# Antibody mutations against a Nocardioides SCP domain-containing protein

Target, an SCP domain-containing protein from an unclassified Nocardioides: MFNNVLESAAVLLTNTKRALAGCRPLRINTDLRQAARNHSRRMAQAGVMSHQLPGEMRLGRRITASGYTGWTRVAENIAAGFNTAPRVMSAWWASYSHHRNIADCSLREIGIGVVWTGRRMYWTQDFGRR

Starting antibody Fv: VH: QVQLVQSGAEVKKPGASVKVSCKASGYTFTNLIVHWVRQAPGQRLEWMGWINPNDGYTKYSQKFQGRVTITRDTSASTAYMELSSLRSEDTAVYYCAGYRYSGKRGELKDYWGQGTLVTVSS VL: DIQMTQSPSTLSASVGDRVTITCRASQSVFNILAWYQQKPGKAPKLLIYDASKLASGVPSRFSGSGSGTEFTLTISSLQPDDFATYYCQQILPLSITFGQGTKVEIK

This is the structural model for those sequences.
């Protein structure tokens, strides 16, 4: 699937930036990826970037509902309007709050979800530690 | 200002081991990711590995996996690289390097030790 | 490992010349490409990271471009301090490799 390629590239680039920060690489987790994909789909449907859309559970509950249970820490980065993994990664890295999530060495797992609407690309980067 | 000072030149025989030190000053050592890079005479740079001094986590180049060990002593603000089972092709200058985002715009800056010549000869 | 190949191996130029050095990766490294300058007997110095971003304190006559497998370092007007060997480096998590170098000599 086309989204799998962009998602995999973004995970690779996330782990590259983490290596520069001295952090361990994150393992892909399919439940986190499903949570990230679901959130990107909802943002795409609403045409709005938000960590919590109307009627949506808060991040922790969304991630638990996707099957990622027993976690002690979760984090999320979102973006819209970037067509490639290098571009979204550059934007996240330049932002203090997004940068902090990527460079948080206590995190262990990652899932990325990308949705294309025909006009705009929505990205969700979900992190966890169990 | 960050400074990295390495131990002096070494002459070794094939089969021996060498341990090179890299002492950091002018910055919090545990926040400085330390890389080891070597350069044989007339050859390209070769990355060997890095260590995060805060927790001791290391990553090694596949080429050197099994022969290289990178450690640190946080109380001495010093990183170490040990290369075992030396061969003549291990003759090189060995560098330690640190990287940090610094400056007003958060630009990346590198800091290098002076280099340590290790000569392996029979 | 990802192989990094530079061209040319040696380049003769005069002060004021525009100098272009290229680097090719054996597979895509996205924009995770750095350039270093090294003078004889000295440690390398970072010039460019993420293909096009200047490292701290690097003069603006240095610029980098490219993505994927093809990258270029440009010196817009060569200065006496720029006669050196230049290396590209890729930094994907499991494979950190350098190019073989390009020596820039005085003509």
């Amino acid at each position: 699937m086309f989204n799998n390629v962009l998602e995999s590239a973004a995970v690779l680039l996330t782990n590259t930036k983490r290596a520069l920060a001295g952090c361990r690489p994150l393992r892909i987790n399919t439940d986190l990826r499903q949570a990230a994909r679901n959130h990107s789909r909802r943002m795409a449907q609403a045409g709005v970037m938000s960590h919590q859309l109307p009627g949506e559970m808060r991040l922790g509950r969304r991630i638990t509902a996707s099957g990622y249970t027993g976690w002690t820490r979760v984090a999320e980065n979102i973006a819209a309007g970037f067509n490639t993994a290098p571009r979204v990664m550059s934007a996240w890295w330049a932002s203090y709050s997004h940068h902090r999530n990527i460079a948080d060495c206590s995190l262990r797992e990652i899932g990325i979800g990308v949705v294309w609407t025909g006009r705009r690309m929505y990205w969700t980067q979900d992190f966890g530690r169990r | 200002q960050v400074q990295l000072v390495q131990s002096g030149a070494e002459v070794k025989k094939p089969g021996a081991s060498v341990k090179v030190s890299c002492k950091a000053s002018g910055y919090t050592f545990t926040n400085l990711i330390v890389h080891w890079v070597r350069q044989a005479p007339g050859q390209r740079l070769e990355w060997m590995g890095w260590i995060n001094p805060n927790d001791g986590y290391t990553k090694y180049s596949q080429k050197f996996q099994g022969r290289v060990t990178i450690t640190r002593d946080t109380s001495a603000s010093t990183a170490y690289m040990e290369l075992s089972s030396l061969r003549s092709e291990d003759t090189a200058v060995y560098y330690c390097a640190g990287y940090r985002y610094s400056g007003k715009r958060g630009e990346l800056k590198d800091y290098w030790g002076q280099g340590t010549l290790v000569t392996v000869s029979s | 490992d990802i192989q990094m190949t530079q061209s040319p191996s040696t380049l003769s130029a005069s002060v004021g010349d525009r100098v272009t050095i290229t680097c090719r990766a054996s597979q895509s490294v996205f924009n995770i490409l750095a350039w270093y300058q090294q003078k004889p007997g000295k440690a390398p110095k970072l010039l460019i990271y993420d293909a096009s971003k200047l490292a701290s304190g690097v003069p603006s006559r240095f610029s980098g471009s490219g993505s994927g497998t093809e990258f270029t370092l440009t010196i817009s007007s060569l200065q006496p301090d720029d006669f050196a060997t230049y290396y590209c480096q890729q930094i994907l998590p499991l494979s950190i490799t350098f190019g073989q170098g390009t020596k820039v000599e005085i003509k």

The site spans a helical stretch from A9 to A21, the loop from G22 to P25, and a second patch from P86 to H99. At the start, the light chain covers the helical stretch, heavy CDR-H1 and CDR-H2 meet its end and the loop, and heavy CDR-H3 reaches W93.

Antibody residues are marked heavy or light and numbered sequentially along each chain; unmarked residues are the target's. All structures are computed, and every binding outcome is a prediction from a modeled interface, not a measurement.

## 1. Heavy Y99K and light P93G

The first candidate changes heavy Y to K at position 99 and light P to G at position 93. The tyrosine has no lasting target contact, while the proline rests against L12, N15 and T16.

Predicted affinity is higher, and this becomes the running best. Heavy K99 also stays clear of the target. Light G93 forms a backbone hydrogen bond to T16, although light F30 loses L12. Removing proline frees a backbone NH and loosens the loop, which may allow the bond, but neither mutation is tested alone.

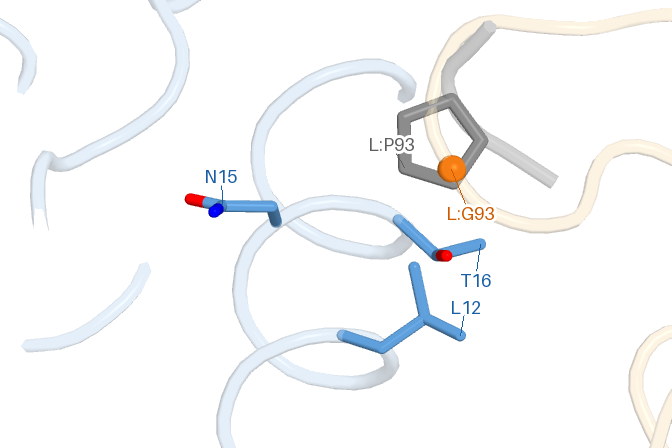
Light P93G beside L12, N15 and T16, with the old side chain gray, the new one orange and target residues blue. The close-ups each come from a single predicted structure, whose polar contacts are dashed; a bond that most other predictions lack is treated as absent in the text.

## 2. Heavy K104H and light L92W

Heavy K to H at position 104 comes with light L to W at position 92. The lysine lies against Y96, and the leucine against L12.

The pair is expected to hurt badly, and the running best stands. Heavy H104 only grazes A94 and Y96. Light W92 spreads over L12, L13 and T16, while light F30 loses A9. The large ring may crowd its neighbor, though the weakened Y96 contact could also matter.

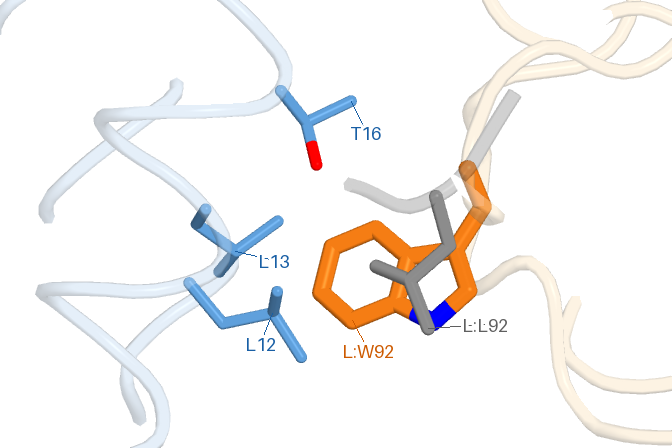
Light L92W with L12, L13 and T16.

## 3. Heavy I33A and Y57A

This candidate changes heavy I to A at position 33 and Y to A at position 57. The isoleucine covers A21 and G22, and the tyrosine leans on R24.

Predicted affinity is much lower. Heavy A33 just brushes A19 and heavy A57 makes no stable contact, though light L94 picks up A19. Shortening both side chains probably leaves the helix end and loop poorly covered.

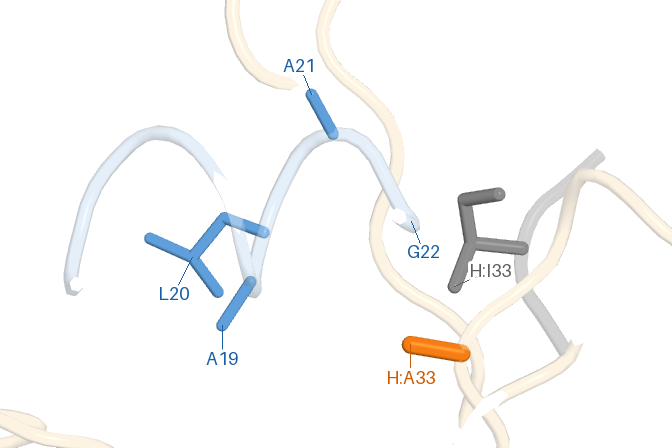
Heavy I33A with the target stretch from A19 to G22.

## 4. Heavy R105K

The mutation is heavy R to K at position 105, where the arginine skims W93 and A94.

Predicted affinity is essentially unchanged, so the running best stays. Lysine skims the same residues, and light L94 gains A19. A swap that keeps the positive charge seems to matter little at this marginal position.

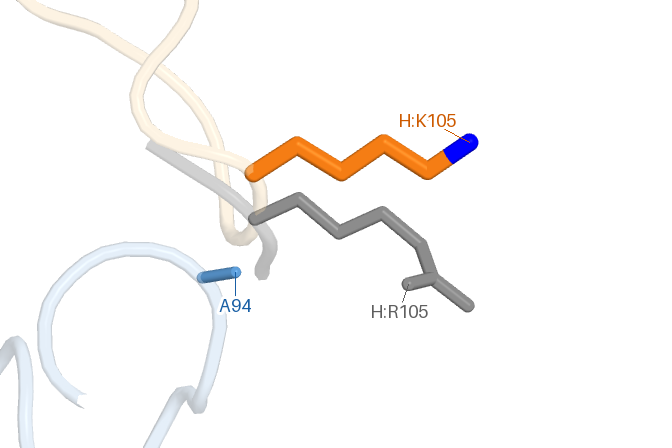
Heavy R105K near A94.

## 5. Heavy G106Q

Heavy G to Q at position 106 adds a side chain where glycine only lightly meets W93 and H99.

This is expected to hurt, and it is dropped. The glutamine lies against H99 and hydrogen bonds to it. Heavy Y101 gains hydrogen bonds to K17 and the L20 backbone, and heavy L108 reaches L20, but heavy Y57 leaves R24. The contacts do not clearly explain the loss; the new polar bonds may not repay the cost of shedding water.

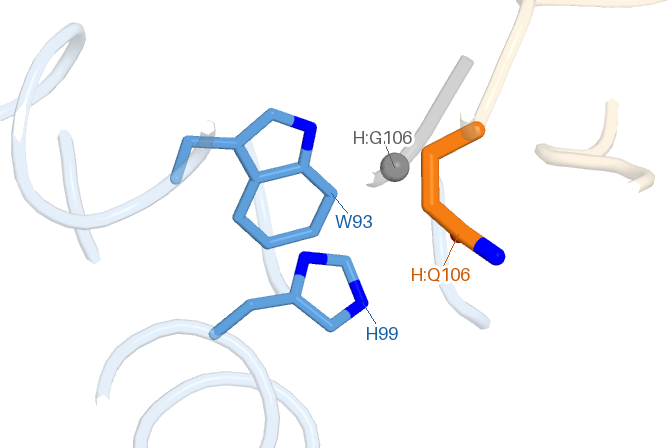
Heavy G106Q with W93 and H99.

## 6. Light L94S

Light L to S at position 94 replaces a CDR-L3 side chain that touches P25.

The mutation is expected to help, and the candidate becomes the running best. Serine has no persistent target contact, and a salt bridge from heavy D55 to R24 also disappears. These losses do not account for the gain. Perhaps a small polar residue lets the loop settle more comfortably.

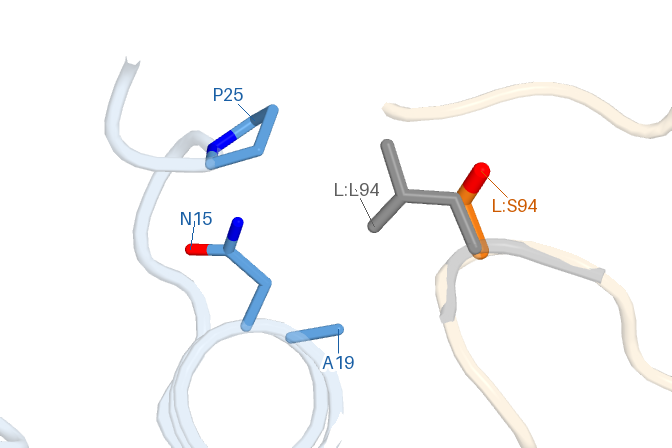
Light L94S with N15, A19 and P25.

## 7. Heavy G103V and G106L

Both mutations fall in CDR-H3: heavy G to V at position 103 and G to L at position 106. The first glycine grazes S95 and Y96, and the second W93, A94 and H99.

Predicted affinity is higher, and both carry forward in the running best. Heavy V103 nestles against A94, Y96 and H99, and heavy L106 meets A94. Heavy L108 gains L20 as light I91 gives it up. Nonpolar side chains plausibly fill space beside this aromatic patch and stiffen the loop, but their separate shares are unknown.

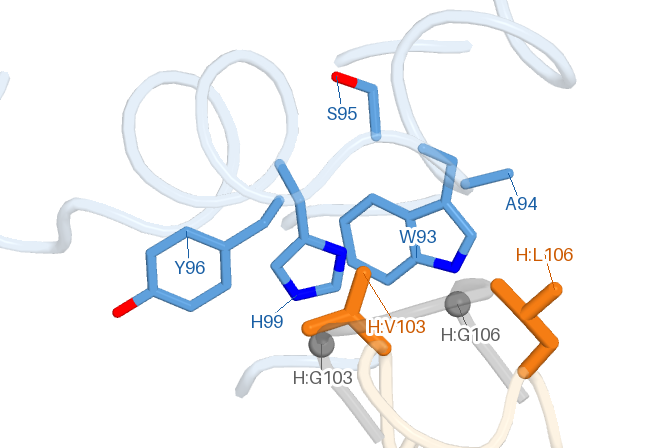
Heavy G103V and G106L with W93, A94, S95, Y96 and H99.

## 8. Heavy I33S and L106M

Here heavy I to S at position 33 joins heavy L to M at position 106. The isoleucine sits over A21 and G22, and the leucine against A94.

The candidate has much lower predicted affinity and is set aside. Heavy S33 hardly reaches A19 and G22, while heavy M106 keeps A94 and adds Y96. Heavy D55 regains its R24 salt bridge, and heavy Y57 meets P25. Lost nonpolar cover at heavy 33 is the likelier cause, echoing candidate 3, though methionine may contribute.

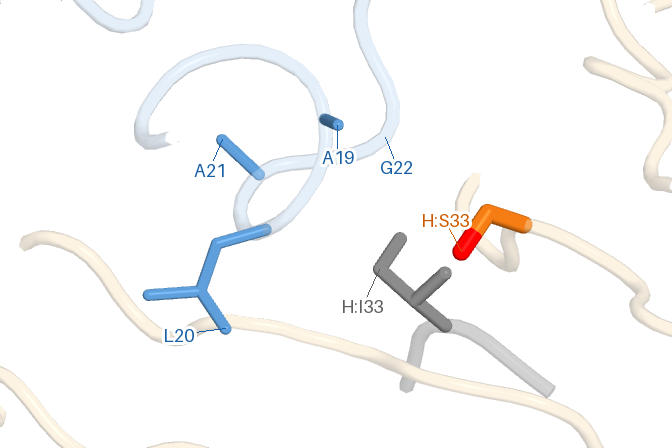
Heavy I33S with A19, L20, A21 and G22.

## 9. Light F30L

Light F to L at position 30 replaces a CDR-L1 ring that spans A9, L13 and P86.

Predicted affinity is lower, so phenylalanine stays. Leucine retains only L13. Elsewhere, light N31 meets P86, light I91 meets T16, and light K53 hydrogen bonds to S90. These additions apparently cannot replace a broad ring bridging two parts of the target.

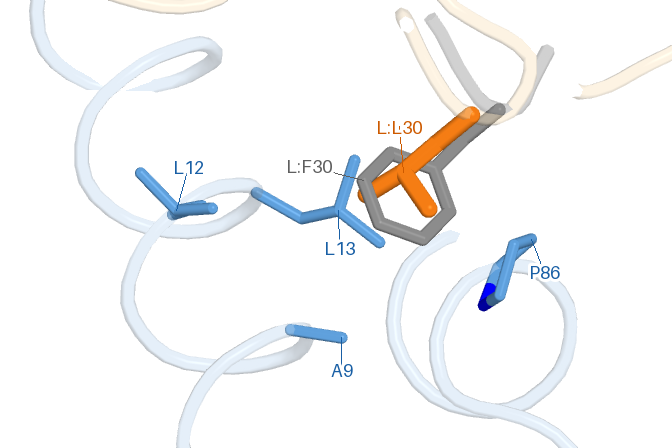
Light F30L with A9, L12, L13 and P86.

## 10. Heavy N52L and light L92Y

This candidate combines heavy N to L at position 52 with light L to Y at position 92. The asparagine rests on G22 and hydrogen bonds to its backbone, while the leucine contacts L12.

Together they are expected to hurt greatly, and the running best holds. The complex cannot be modeled reliably, so the new contacts are unknown. Leucine cannot make asparagine's side-chain hydrogen bond, and tyrosine adds bulk near L12; either could be responsible.

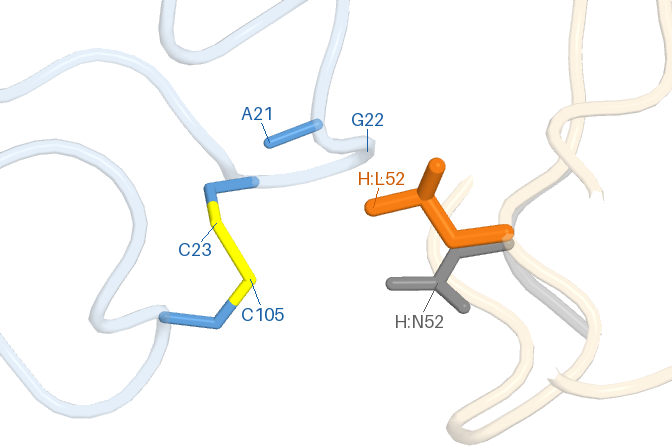
Heavy N52L laid onto the earlier design's pose, with A21, G22, C23 and C105.

## 11. Heavy L108I

The mutation is heavy L to I at position 108, whose side chain lies against L20.

The swap is expected to hurt and is not kept. Isoleucine still meets L20 and heavy Y101 gains a hydrogen bond to W93, but heavy V103 loses Y96. Branching closer to the backbone may nudge CDR-H3 out of its fit.

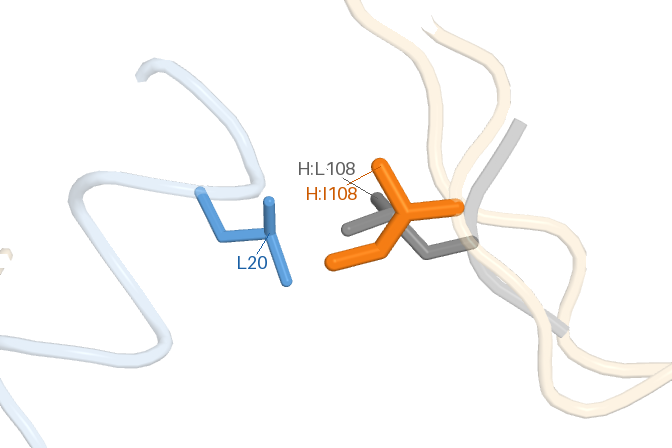
Heavy L108I beside L20.

## 12. Heavy N52Q and Y101N

Heavy N to Q at position 52 is paired with heavy Y to N at position 101. The asparagine bonds to the G22 backbone, and the tyrosine lies against W93 and H99.

Predicted affinity is far lower than for the running best. Heavy Q52 touches G22 without the hydrogen bond, while heavy N101 bonds to H99 but leaves W93. L20 passes from heavy L108 to light I91, and the heavy D55 salt bridge to R24 returns. Glutamine may be too long for the backbone bond, and asparagine too small to replace the ring; their effects cannot be separated.

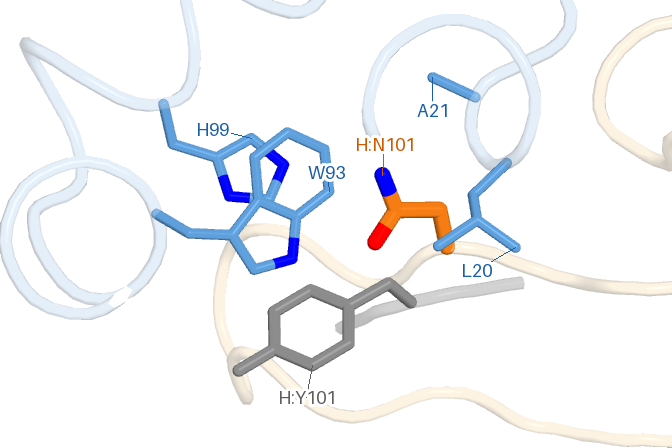
Heavy Y101N with L20, A21, W93 and H99.

## 13. Heavy I33S and K104R

The mutations are heavy I to S at position 33 and K to R at position 104. The isoleucine covers A21 and G22, while the lysine now has no regular target contact.

A large drop in affinity is predicted, and neither is kept. Heavy S33 hydrogen bonds to the A19 backbone, and heavy R104 stays off the target. Heavy D55 pairs with R24, heavy Y57 meets P25, and light K53 bonds to S90. With heavy 104 disengaged, the missing isoleucine is the likelier cause.

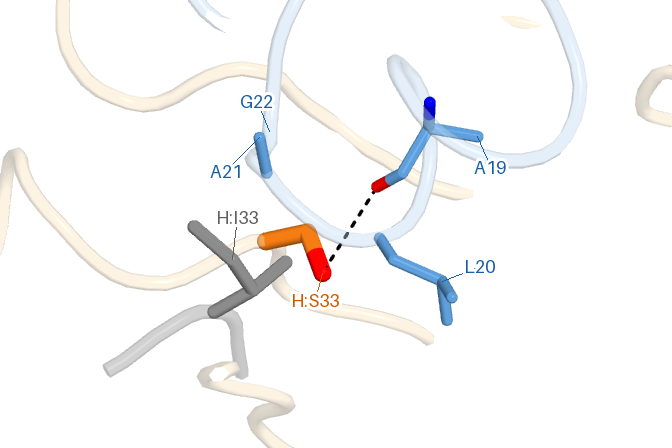
Heavy I33S alongside target residues A19 through G22.

## 14. Light F30L and L92Y

Light F to L at position 30 returns, now with light L to Y at position 92. The phenylalanine spans A9, L13 and P86, and the leucine touches L12.

This pair is expected to hurt severely, leaving the running best in place. Light L30 keeps only L13, and light Y92 contacts L12 and L13. Light G93 loses its bond to T16, and L20 shifts from heavy L108 to light I91. The drop exceeds that of light F30L alone, suggesting that tyrosine adds a penalty, perhaps by displacing CDR-L3.

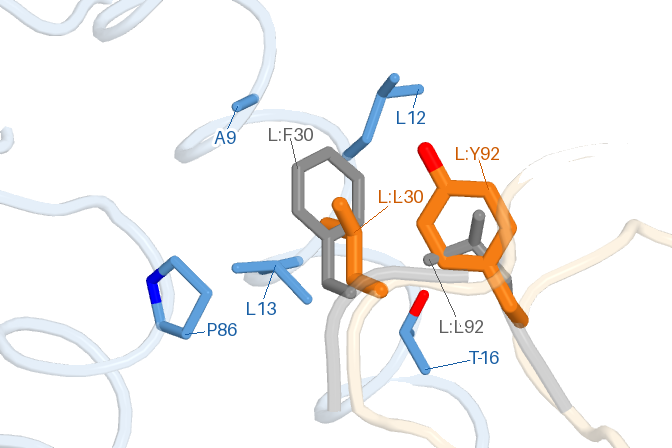
Light F30L and L92Y with A9, L12, L13, T16 and P86.

## 15. Heavy I33L and light D50L

This candidate changes heavy I to L at position 33 and light D to L at position 50. The isoleucine rests on A21 and G22, and the aspartate forms a salt bridge with K17.

Predicted affinity is much lower, so both are dropped. No dependable binding arrangement emerges. Leucine at light 50 would leave K17 without its charged partner, and leucine's different branching may fit poorly at heavy 33.

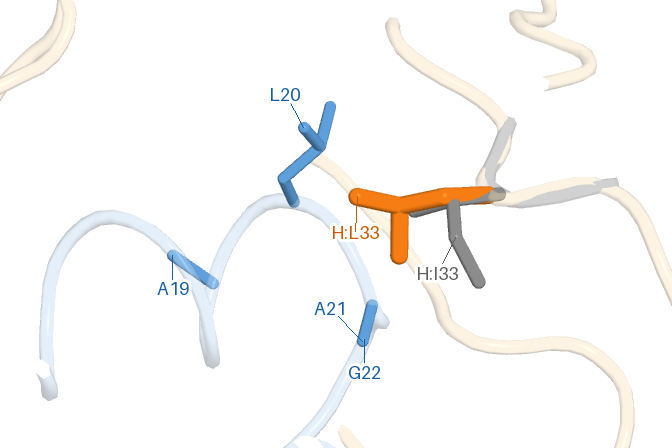
Heavy I33L laid onto the earlier design's pose, with A19, L20, A21 and G22.

## The overall best design

Candidate 7 is the overall best: VH: QVQLVQSGAEVKKPGASVKVSCKASGYTFTNLIVHWVRQAPGQRLEWMGWINPNDGYTKYSQKFQGRVTITRDTSASTAYMELSSLRSEDTAVYYCAGKRYSVKRLELKDYWGQGTLVTVSS VL: DIQMTQSPSTLSASVGDRVTITCRASQSVFNILAWYQQKPGKAPKLLIYDASKLASGVPSRFSGSGSGTEFTLTISSLQPDDFATYYCQQILGSSITFGQGTKVEIK

It carries heavy Y99K, G103V and G106L with light P93G and L94S. Its predicted affinity is far higher than the starting antibody's, and its interface is modeled with confidence.

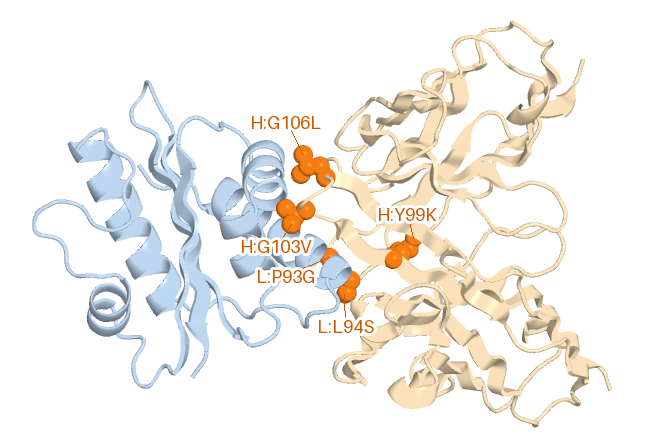
The whole final complex, with the target pale blue, the antibody pale orange and side chains that differ from the start as orange spheres.

## What this target wants

Along the helical stretch, the predictions favor an aromatic ring at light 30 across A9, L13 and P86, and leucine at light 92 against L12. They also favor leucine over isoleucine at heavy 108 against L20, and serine over leucine at light 94. The best design has glycine at light 93 bonding to T16, aspartate at light 50 opposite K17, and light I32 against L13 and T16.

Around G22, they favor isoleucine at heavy 33 and a short hydrogen-bonding asparagine at heavy 52, flanked by heavy W50 and Y57. From W93 to H99, they favor tyrosine at heavy 101 with valine and leucine at heavy 103 and 106. Many of these preferences rest on paired mutations and remain tentative.

The predictions argue against shrinking heavy 33 or light 30, placing large rings at light 92, putting glutamine at heavy 106, and giving up the G22 hydrogen bond or K17 salt bridge. Extra polar contacts often accompany lower predicted affinity here, so they appear to be a poor trade for close nonpolar fit.